# Redesigning a nanobody against an Oceanispirochaeta DUF3343 protein

The target is a DUF3343 domain-containing protein from Oceanispirochaeta.

Target sequence: MHDFLFTFETTHQALKGEKYLKSLSYKVKLIPTPFEIFAECGFSLAVQLGEEGLEKVKNDKNWLHADCYLIIQESGGKKHYERV

Starting nanobody, numbered sequentially along the chain: EVQLVESGGGLVQAGGSLRLSCAASGFLVTKYSMTWYRQAPGKEREWVAAIEPGGLIIYADSVKGRFTISRDNSKNTVYLQMNSLKPEDTAVYYCNVRIKRASRSRYDYWGQGTQVTVSS

Folding the sequences together gives this model.
């Protein structure tokens, strides 16, 4: 299980994505897009997924997202984002 | 020059209410997304509520139904009405604006913060 960040083109897509993923019982948080990540929408979804879960949601046509990043927790409480 | 000044914090009993204000200068509050954040001692700063230029309003799950964000365009001010306050809401509350530039540059501007303390 790892944490992933999904970015969006619009806030409505982020809100619809949040509702959709929660309906599938994923752990989802709506958060402001991290400053180091450029995206059109100012909000993103942080989602806890396993490898199988990532493949399912990343390619799922029932929602729209822009990019996906792996969230890497570094020492000192800082986070690093790696595009996947 | 961009400035944000928060006010309205204080000490309140659990179950009580407070109204925070964020007076803005150097930009129009109707033109950019405005976000309230809070930071409790020893914790990371977390977002609370946001209002977009078109009027779309978004709340963090922990405050939905208790907090209301609004703005008064004539005063260039954003508000956070906080009802049913809990000790867990104790934090310094910050107002934020993220201003995007055409060259993919983004700038975060923060106020100095206002302390909210909720006693049990």
């Amino acid at each position: 299980m790892h944490d992933f960040l999904f970015t969006f083109e619009t806030t409505h897509q982020a809100l619809k994505g949040e509702k959709y993923l929660k309906s599938l019982s994923y752990k989802v948080k709506l958060i402001p897009t991290p400053f180091e990540i450029f995206a059109e929408c100012g909000f993103s979804l942080a989602v806890q997924l396993g490898e199988e879960g990532l493949e399912k949601v990343k390619n799922d046509k029932n929602w729209l997202h822009a990019d996906c990043y792996l969230i890497i927790q570094e020492s000192g409480g800082k986070k690093h984002y790696e595009r996947v | 020059e961009v400035q944000l000044v928060e006010s309205g914090g204080g000490l309140v009993q659990a179950g009580g209410s407070l109204r925070l204000s964020c007076a803005a200068s150097g930009f129009l509050v109707t033109k950019y997304s405005m976000t309230w954040y809070r930071q409790a001692p020893g914790k990371e700063r977390e977002w609370v509520a946001a209002i977009e230029p078109g009027g779309l309003i978004i709340y963090a799950d922990s405050v939905k139904g208790r907090f209301t964000i609004s703005r008064d365009n004539s005063k260039n001010t954003v508000y956070l009405q906080m009802n049913s306050l809990k000790p867990e809401d104790t934090a310094v509350y910050y107002c934020n604006v993220r201003i995007k530039r055409a060259s993919r540059s983004r700038y975060d501007y923060w106020g100095q913060g206002t302390q909210v303390t909720v006693s049990s």

All structures and binding effects described here are computed, not measured.

## Round 1: Y107R

Introduced into this binder, Y107R is predicted to be neutral for binding. The CDR3 tyrosine only grazes target F35 and the arginine finds no lasting partner, so little seems to be at stake. The starting design remains the reference.

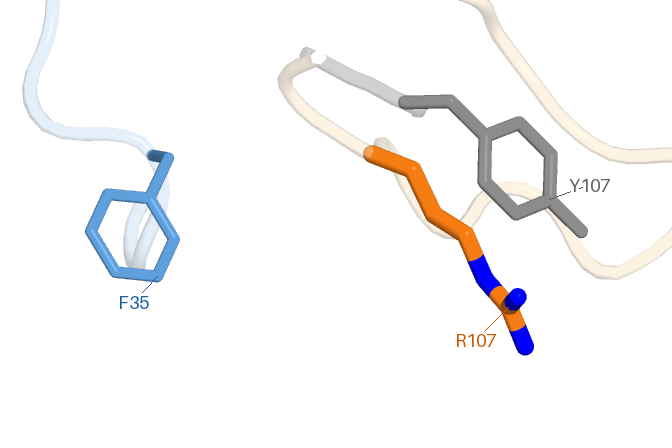
Y107R beside target F35, with the old side chain in gray, the new one in orange and target residues in blue. Here and below, any dashes link polar atoms that lie close in one sampled model; the text follows the consensus of the predictions, so the two can differ.

## Round 2: D108N

Think of D108N as a predicted upgrade to binding. Both side chains rest against target F35 from CDR3, so the contacts alone don't explain the gain. A neutral amide may be easier than a charged carboxylate to shelter beside an aromatic ring. This variant becomes the reference.

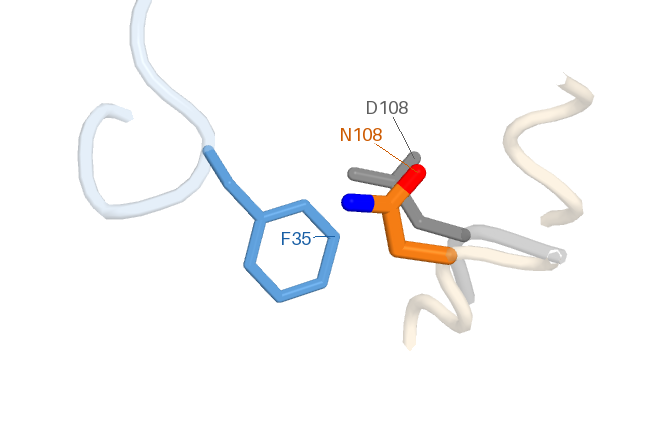
D108N beside target F35.

## Round 3: E52N+L56Y+A102S

The predicted effect of E52N+L56Y+A102S is stronger binding. In CDR2, N52 keeps the glutamate's hydrogen bond to target T11 and adds contact with target F43. L56 lay against target T11, whereas the larger Y56 reaches the target's hydrophobic L15, L30 and F43. Position 102 makes no stable contact either way.

The pose also shifts, bringing binder T35, Y37 and E44 against target P32, F35 and G77, respectively, while binder W47 lets go of target L30. Better coverage of the hydrophobic patch is a plausible explanation, though no single replacement can be credited. All three enter the reference.

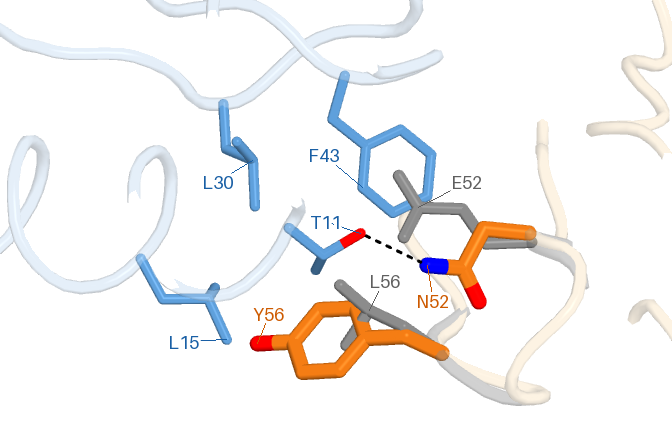
L56Y and E52N near target T11, L15, L30 and F43, with the old binder laid onto the new pose.

## Round 4: R106V

For R106V, the predicted verdict is an equivalent binder. Valine sits against target F38 as arginine did, suggesting that this CDR3 contact needs no positive charge. The reference keeps R106.

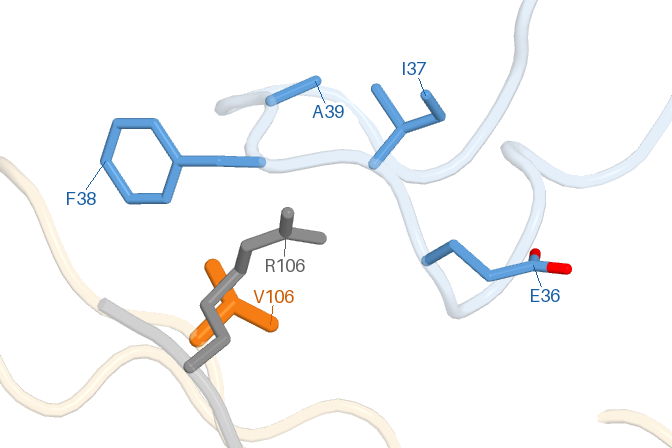
R106V near target E36, I37, F38 and A39.

## Round 5: L28T+S33N+P53S+R106V

Together, L28T+S33N+P53S+R106V improve predicted binding. Positions 28 and 53 have no stable target contact before or after. In CDR1, S33 skims target G42, and N33 also brushes target C41 and F43. V106 preserves the contact with target F38, which binder K100 now joins.

Since R106V alone was neutral, the gain presumably involves the other replacements, but these small contact changes don't say which. All four carry forward into the reference.

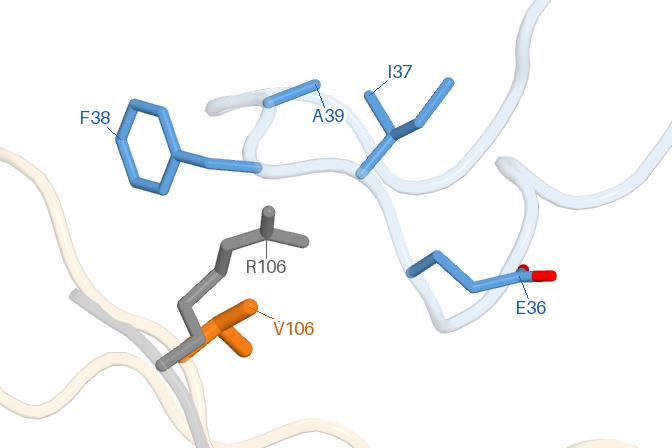
R106V, one of this round's replacements, near target E36, I37, F38 and A39.

## Round 6: N33S+N52Y+K100H

Think of N33S+N52Y+K100H as a major downgrade to predicted binding. The variant cannot be placed reliably on the target, so its contacts are unknown. In the reference, N52 hydrogen-bonds to target T11, while K100 lies against target F38 and forms a salt bridge with target E40. A bulky tyrosine and a shorter, mostly uncharged histidine could each disrupt this arrangement. The reference stands.

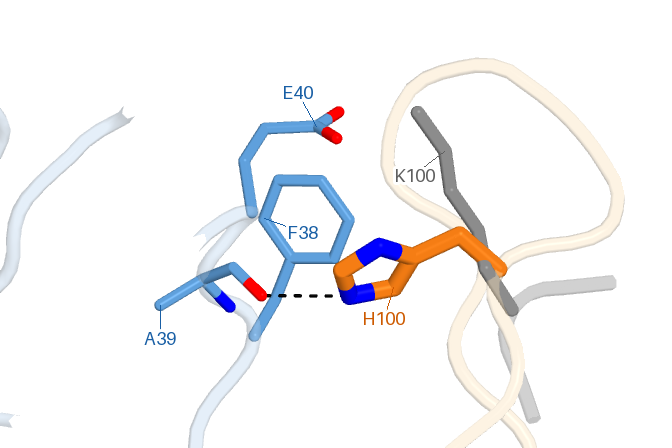
K100H near target F38, A39 and E40.

## Round 7: Y56G+I58D+V106I

The computed effect of Y56G+I58D+V106I is much weaker binding, with no trustworthy pose. Glycine removes the ring that covers target L15 and F43. Aspartate puts a charge where I58, also in CDR2, nestles among target L30, I31, P32 and F43. Both are likelier culprits than the conservative V106I, and none is kept.

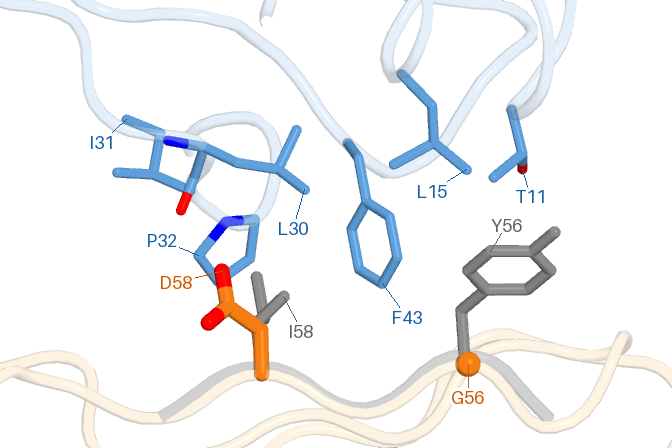
I58D and Y56G near target L15, L30, I31, P32 and F43, with the variant laid onto the earlier design's pose.

## Round 8: R98A

The computed verdict on R98A is an impaired binder. From CDR3, R98 hydrogen-bonds to the target backbone at P34 and I37, a job arginine's long reach suits and alanine's methyl group cannot do. The salt bridge from binder D61 to target K29 also disappears. These losses probably go uncompensated here, and R98 stays.

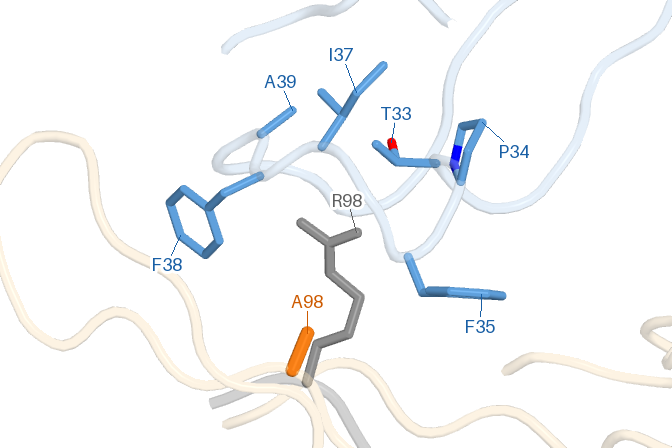
R98A beside the target loop that includes P34, F35 and I37.

## Round 9: N52T+Y56N+S103N+R104K

Introduced together, N52T+Y56N+S103N+R104K are a severe setback for predicted binding, leaving no dependable pose. In the reference, S103 only grazes target F38 and R104 has no regular partner. Suspicion therefore falls on positions 52 and 56, which hold target T11, L15 and F43. The reference is unchanged.

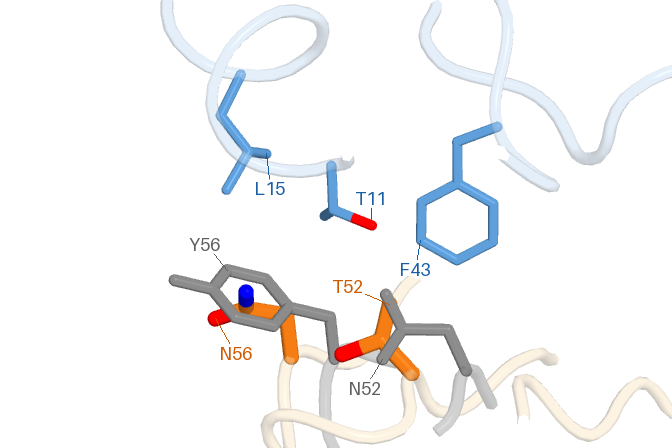
Y56N and N52T near target T11, L15 and F43.

## Round 10: A50P

Think of A50P as a downgrade to modelled binding. Proline keeps the alanine's contact with target P32 and adds target F43, but binder T35 and I58 both lose touch with that same P32. The rigid ring may unsettle the close fit around the start of CDR2. A50 is retained.

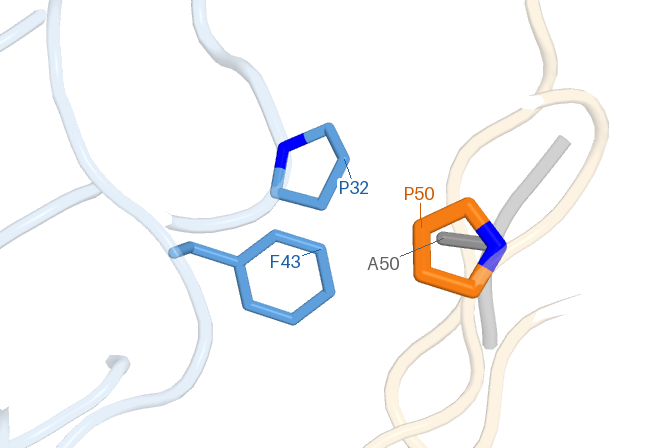
A50P near target P32 and F43.

## Round 11: Y56N

The expected effect of Y56N is weaker binding. Asparagine still meets target F43 but no longer reaches target L15. Made on its own, this replacement supports the idea that a broad ring suits the hydrophobic patch better than a small polar group. The reference keeps Y56.

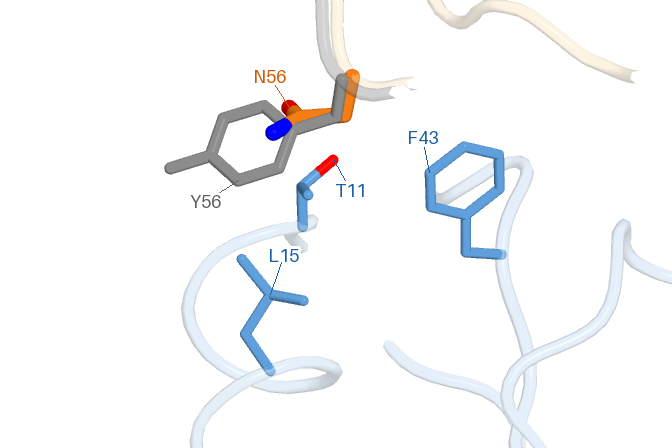
Y56N near target T11, L15 and F43.

## Round 12: N52S

For N52S, the prediction is an impaired binder. Serine stays against target F43 but loses the hydrogen bond to target T11, perhaps because it is too short. Elsewhere, binder A50 leaves target P32, and binder K100 shifts its packing from target F38 to E40. N52 stays.

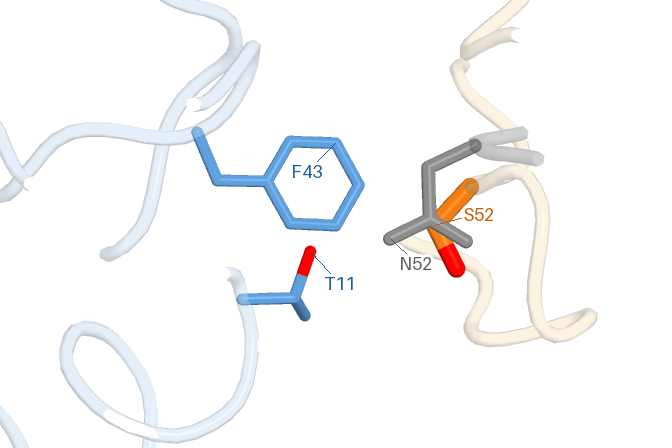
N52S near target T11 and F43.

## Round 13: R104W

Introduced into this binder, R104W is a predicted setback for binding. The CDR3 arginine has no stable target contact, and tryptophan manages only a glancing one with target F38. The contacts don't account for the decline, and the replacement is dropped.

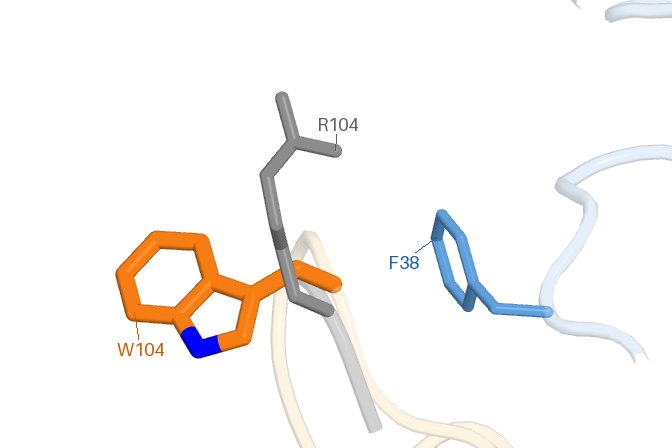
R104W near target F38.

## Round 14: Y56I+S103M+R104W+V106L

Think of Y56I+S103M+R104W+V106L as a steep downgrade to predicted binding. I56 holds target F43 but loses target L15, so hydrophobicity without reach seems insufficient. L106 keeps the valine's contact with target F38, but M103 and W104 only skim that ring, and binder K100 loses it. R104W, already unfavorable alone, may share the blame. The reference stands.

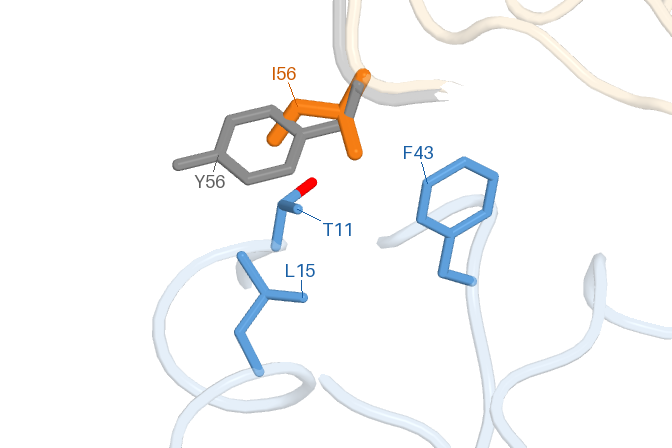
Y56I near target T11, L15 and F43.

## Round 15: N52F+Y56R+S102G

The predicted effect of N52F+Y56R+S102G is weaker binding. F52 spreads across target T11, L15, L30 and F43 but cannot make the side-chain hydrogen bond to T11, which binder N33 now supplies. R56 leaves the hydrophobic patch for a salt bridge with target E18, close to the like charge of target K22. Position 102 still has no stable partner.

Binder T35 and A50 also lose target P32, and binder E44 loses target K78. The new contacts apparently fail to repay these costs, and nothing carries forward.

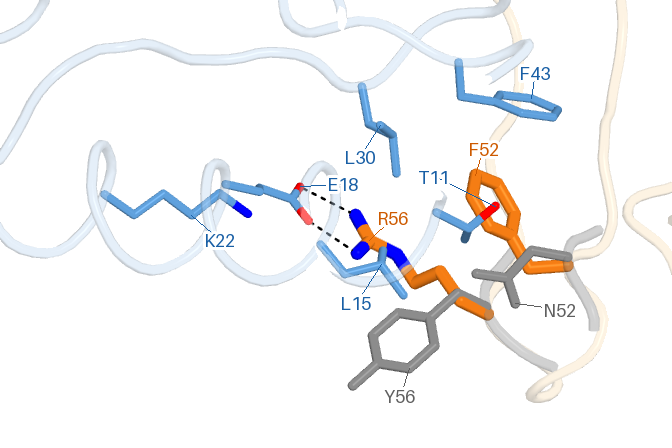
N52F and Y56R near target T11, L15, E18, K22, L30 and F43, with the old binder laid onto the new pose.

## Round 16: N52R

The computed verdict on N52R is a badly impaired binder, with no credible pose. A long, positively charged side chain probably fits poorly where the compact asparagine bonds to target T11 and leans on target F43. The reference keeps N52.

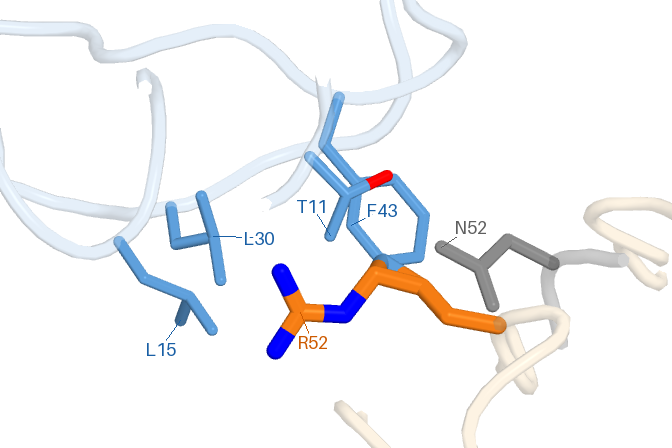
N52R near target T11, L15, L30 and F43.

## Round 17: N33M+N52D+R98P+S105E

Introduced together, N33M+N52D+R98P+S105E are neutral for predicted binding. D52, shaped much like asparagine, preserves the hydrogen bond to target T11 and the contact with target F43. M33 settles against target P32, G42 and F43, whereas N33 made only light contacts, although binder T35 and A50 lose target P32. E105 grazes target F38, while S105 had no stable partner.

P98 gives up the arginine's backbone hydrogen bonds. That loss accompanied a decline in round 8, so something here may compensate, possibly the methionine. The reference is unchanged.

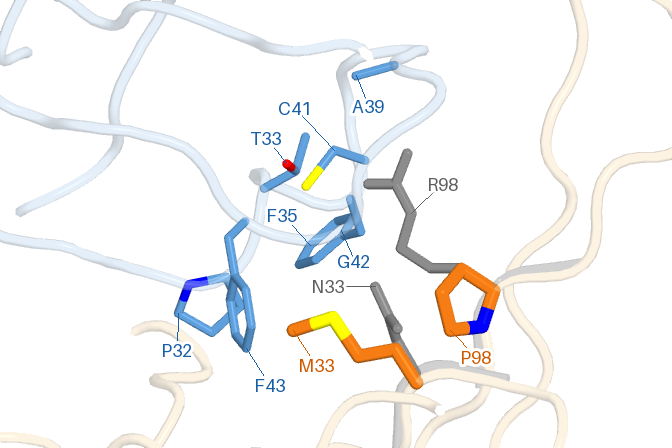
N33M and R98P near target P32, T33, F35, G42 and F43.

## The final design

The best design is the reference from round 5, carrying L28T+S33N+E52N+P53S+L56Y+A102S+R106V+D108N. It is predicted to bind far better than the starting nanobody, though confidence in the modelled interface is only moderate.

Final sequence: EVQLVESGGGLVQAGGSLRLSCAASGFTVTKYNMTWYRQAPGKEREWVAAINSGGYIIYADSVKGRFTISRDNSKNTVYLQMNSLKPEDTAVYYCNVRIKRSSRSVYNYWGQGTQVTVSS

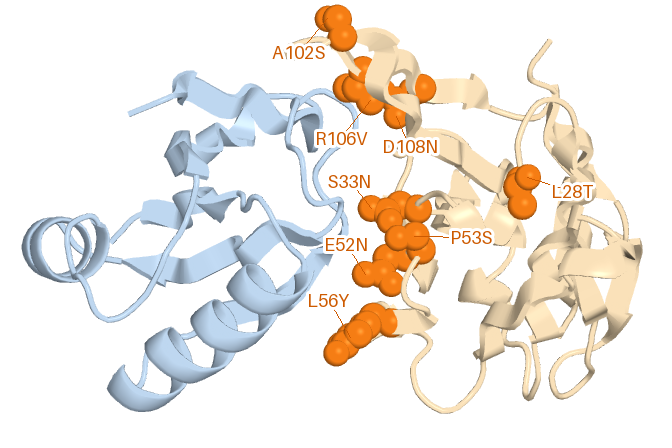
The final complex, with the target in pale blue, the binder in pale orange and side chains that differ from the start as orange spheres.

## What this target wants

The predictions favor a CDR2 that covers the target's hydrophobic patch around L15, L30, P32 and F43. That means a broad tyrosine at binder position 56, a hydrophobic isoleucine at 58 (changed only in combination) and a small alanine at 50. Position 52 suits a compact side chain that can hydrogen-bond to target T11: asparagine, or possibly aspartate.

Along the target loop from P34 to E40, the models favor binder R98 for backbone hydrogen bonds, unless other changes compensate, and K100 for pairing with target E40. Neutral N108 is preferred to aspartate beside target F35, while either valine or arginine at 106 serves target F38. The framework adds support, with binder Y37 and W110 against target F35, W47 against target I31 and P32, and D61 paired with target K29.

The predictions argue against arginine or serine at binder position 52, smaller side chains at 56, proline at 50, alanine at 98 and tryptophan at 104. They also caution against burying a charge at 58.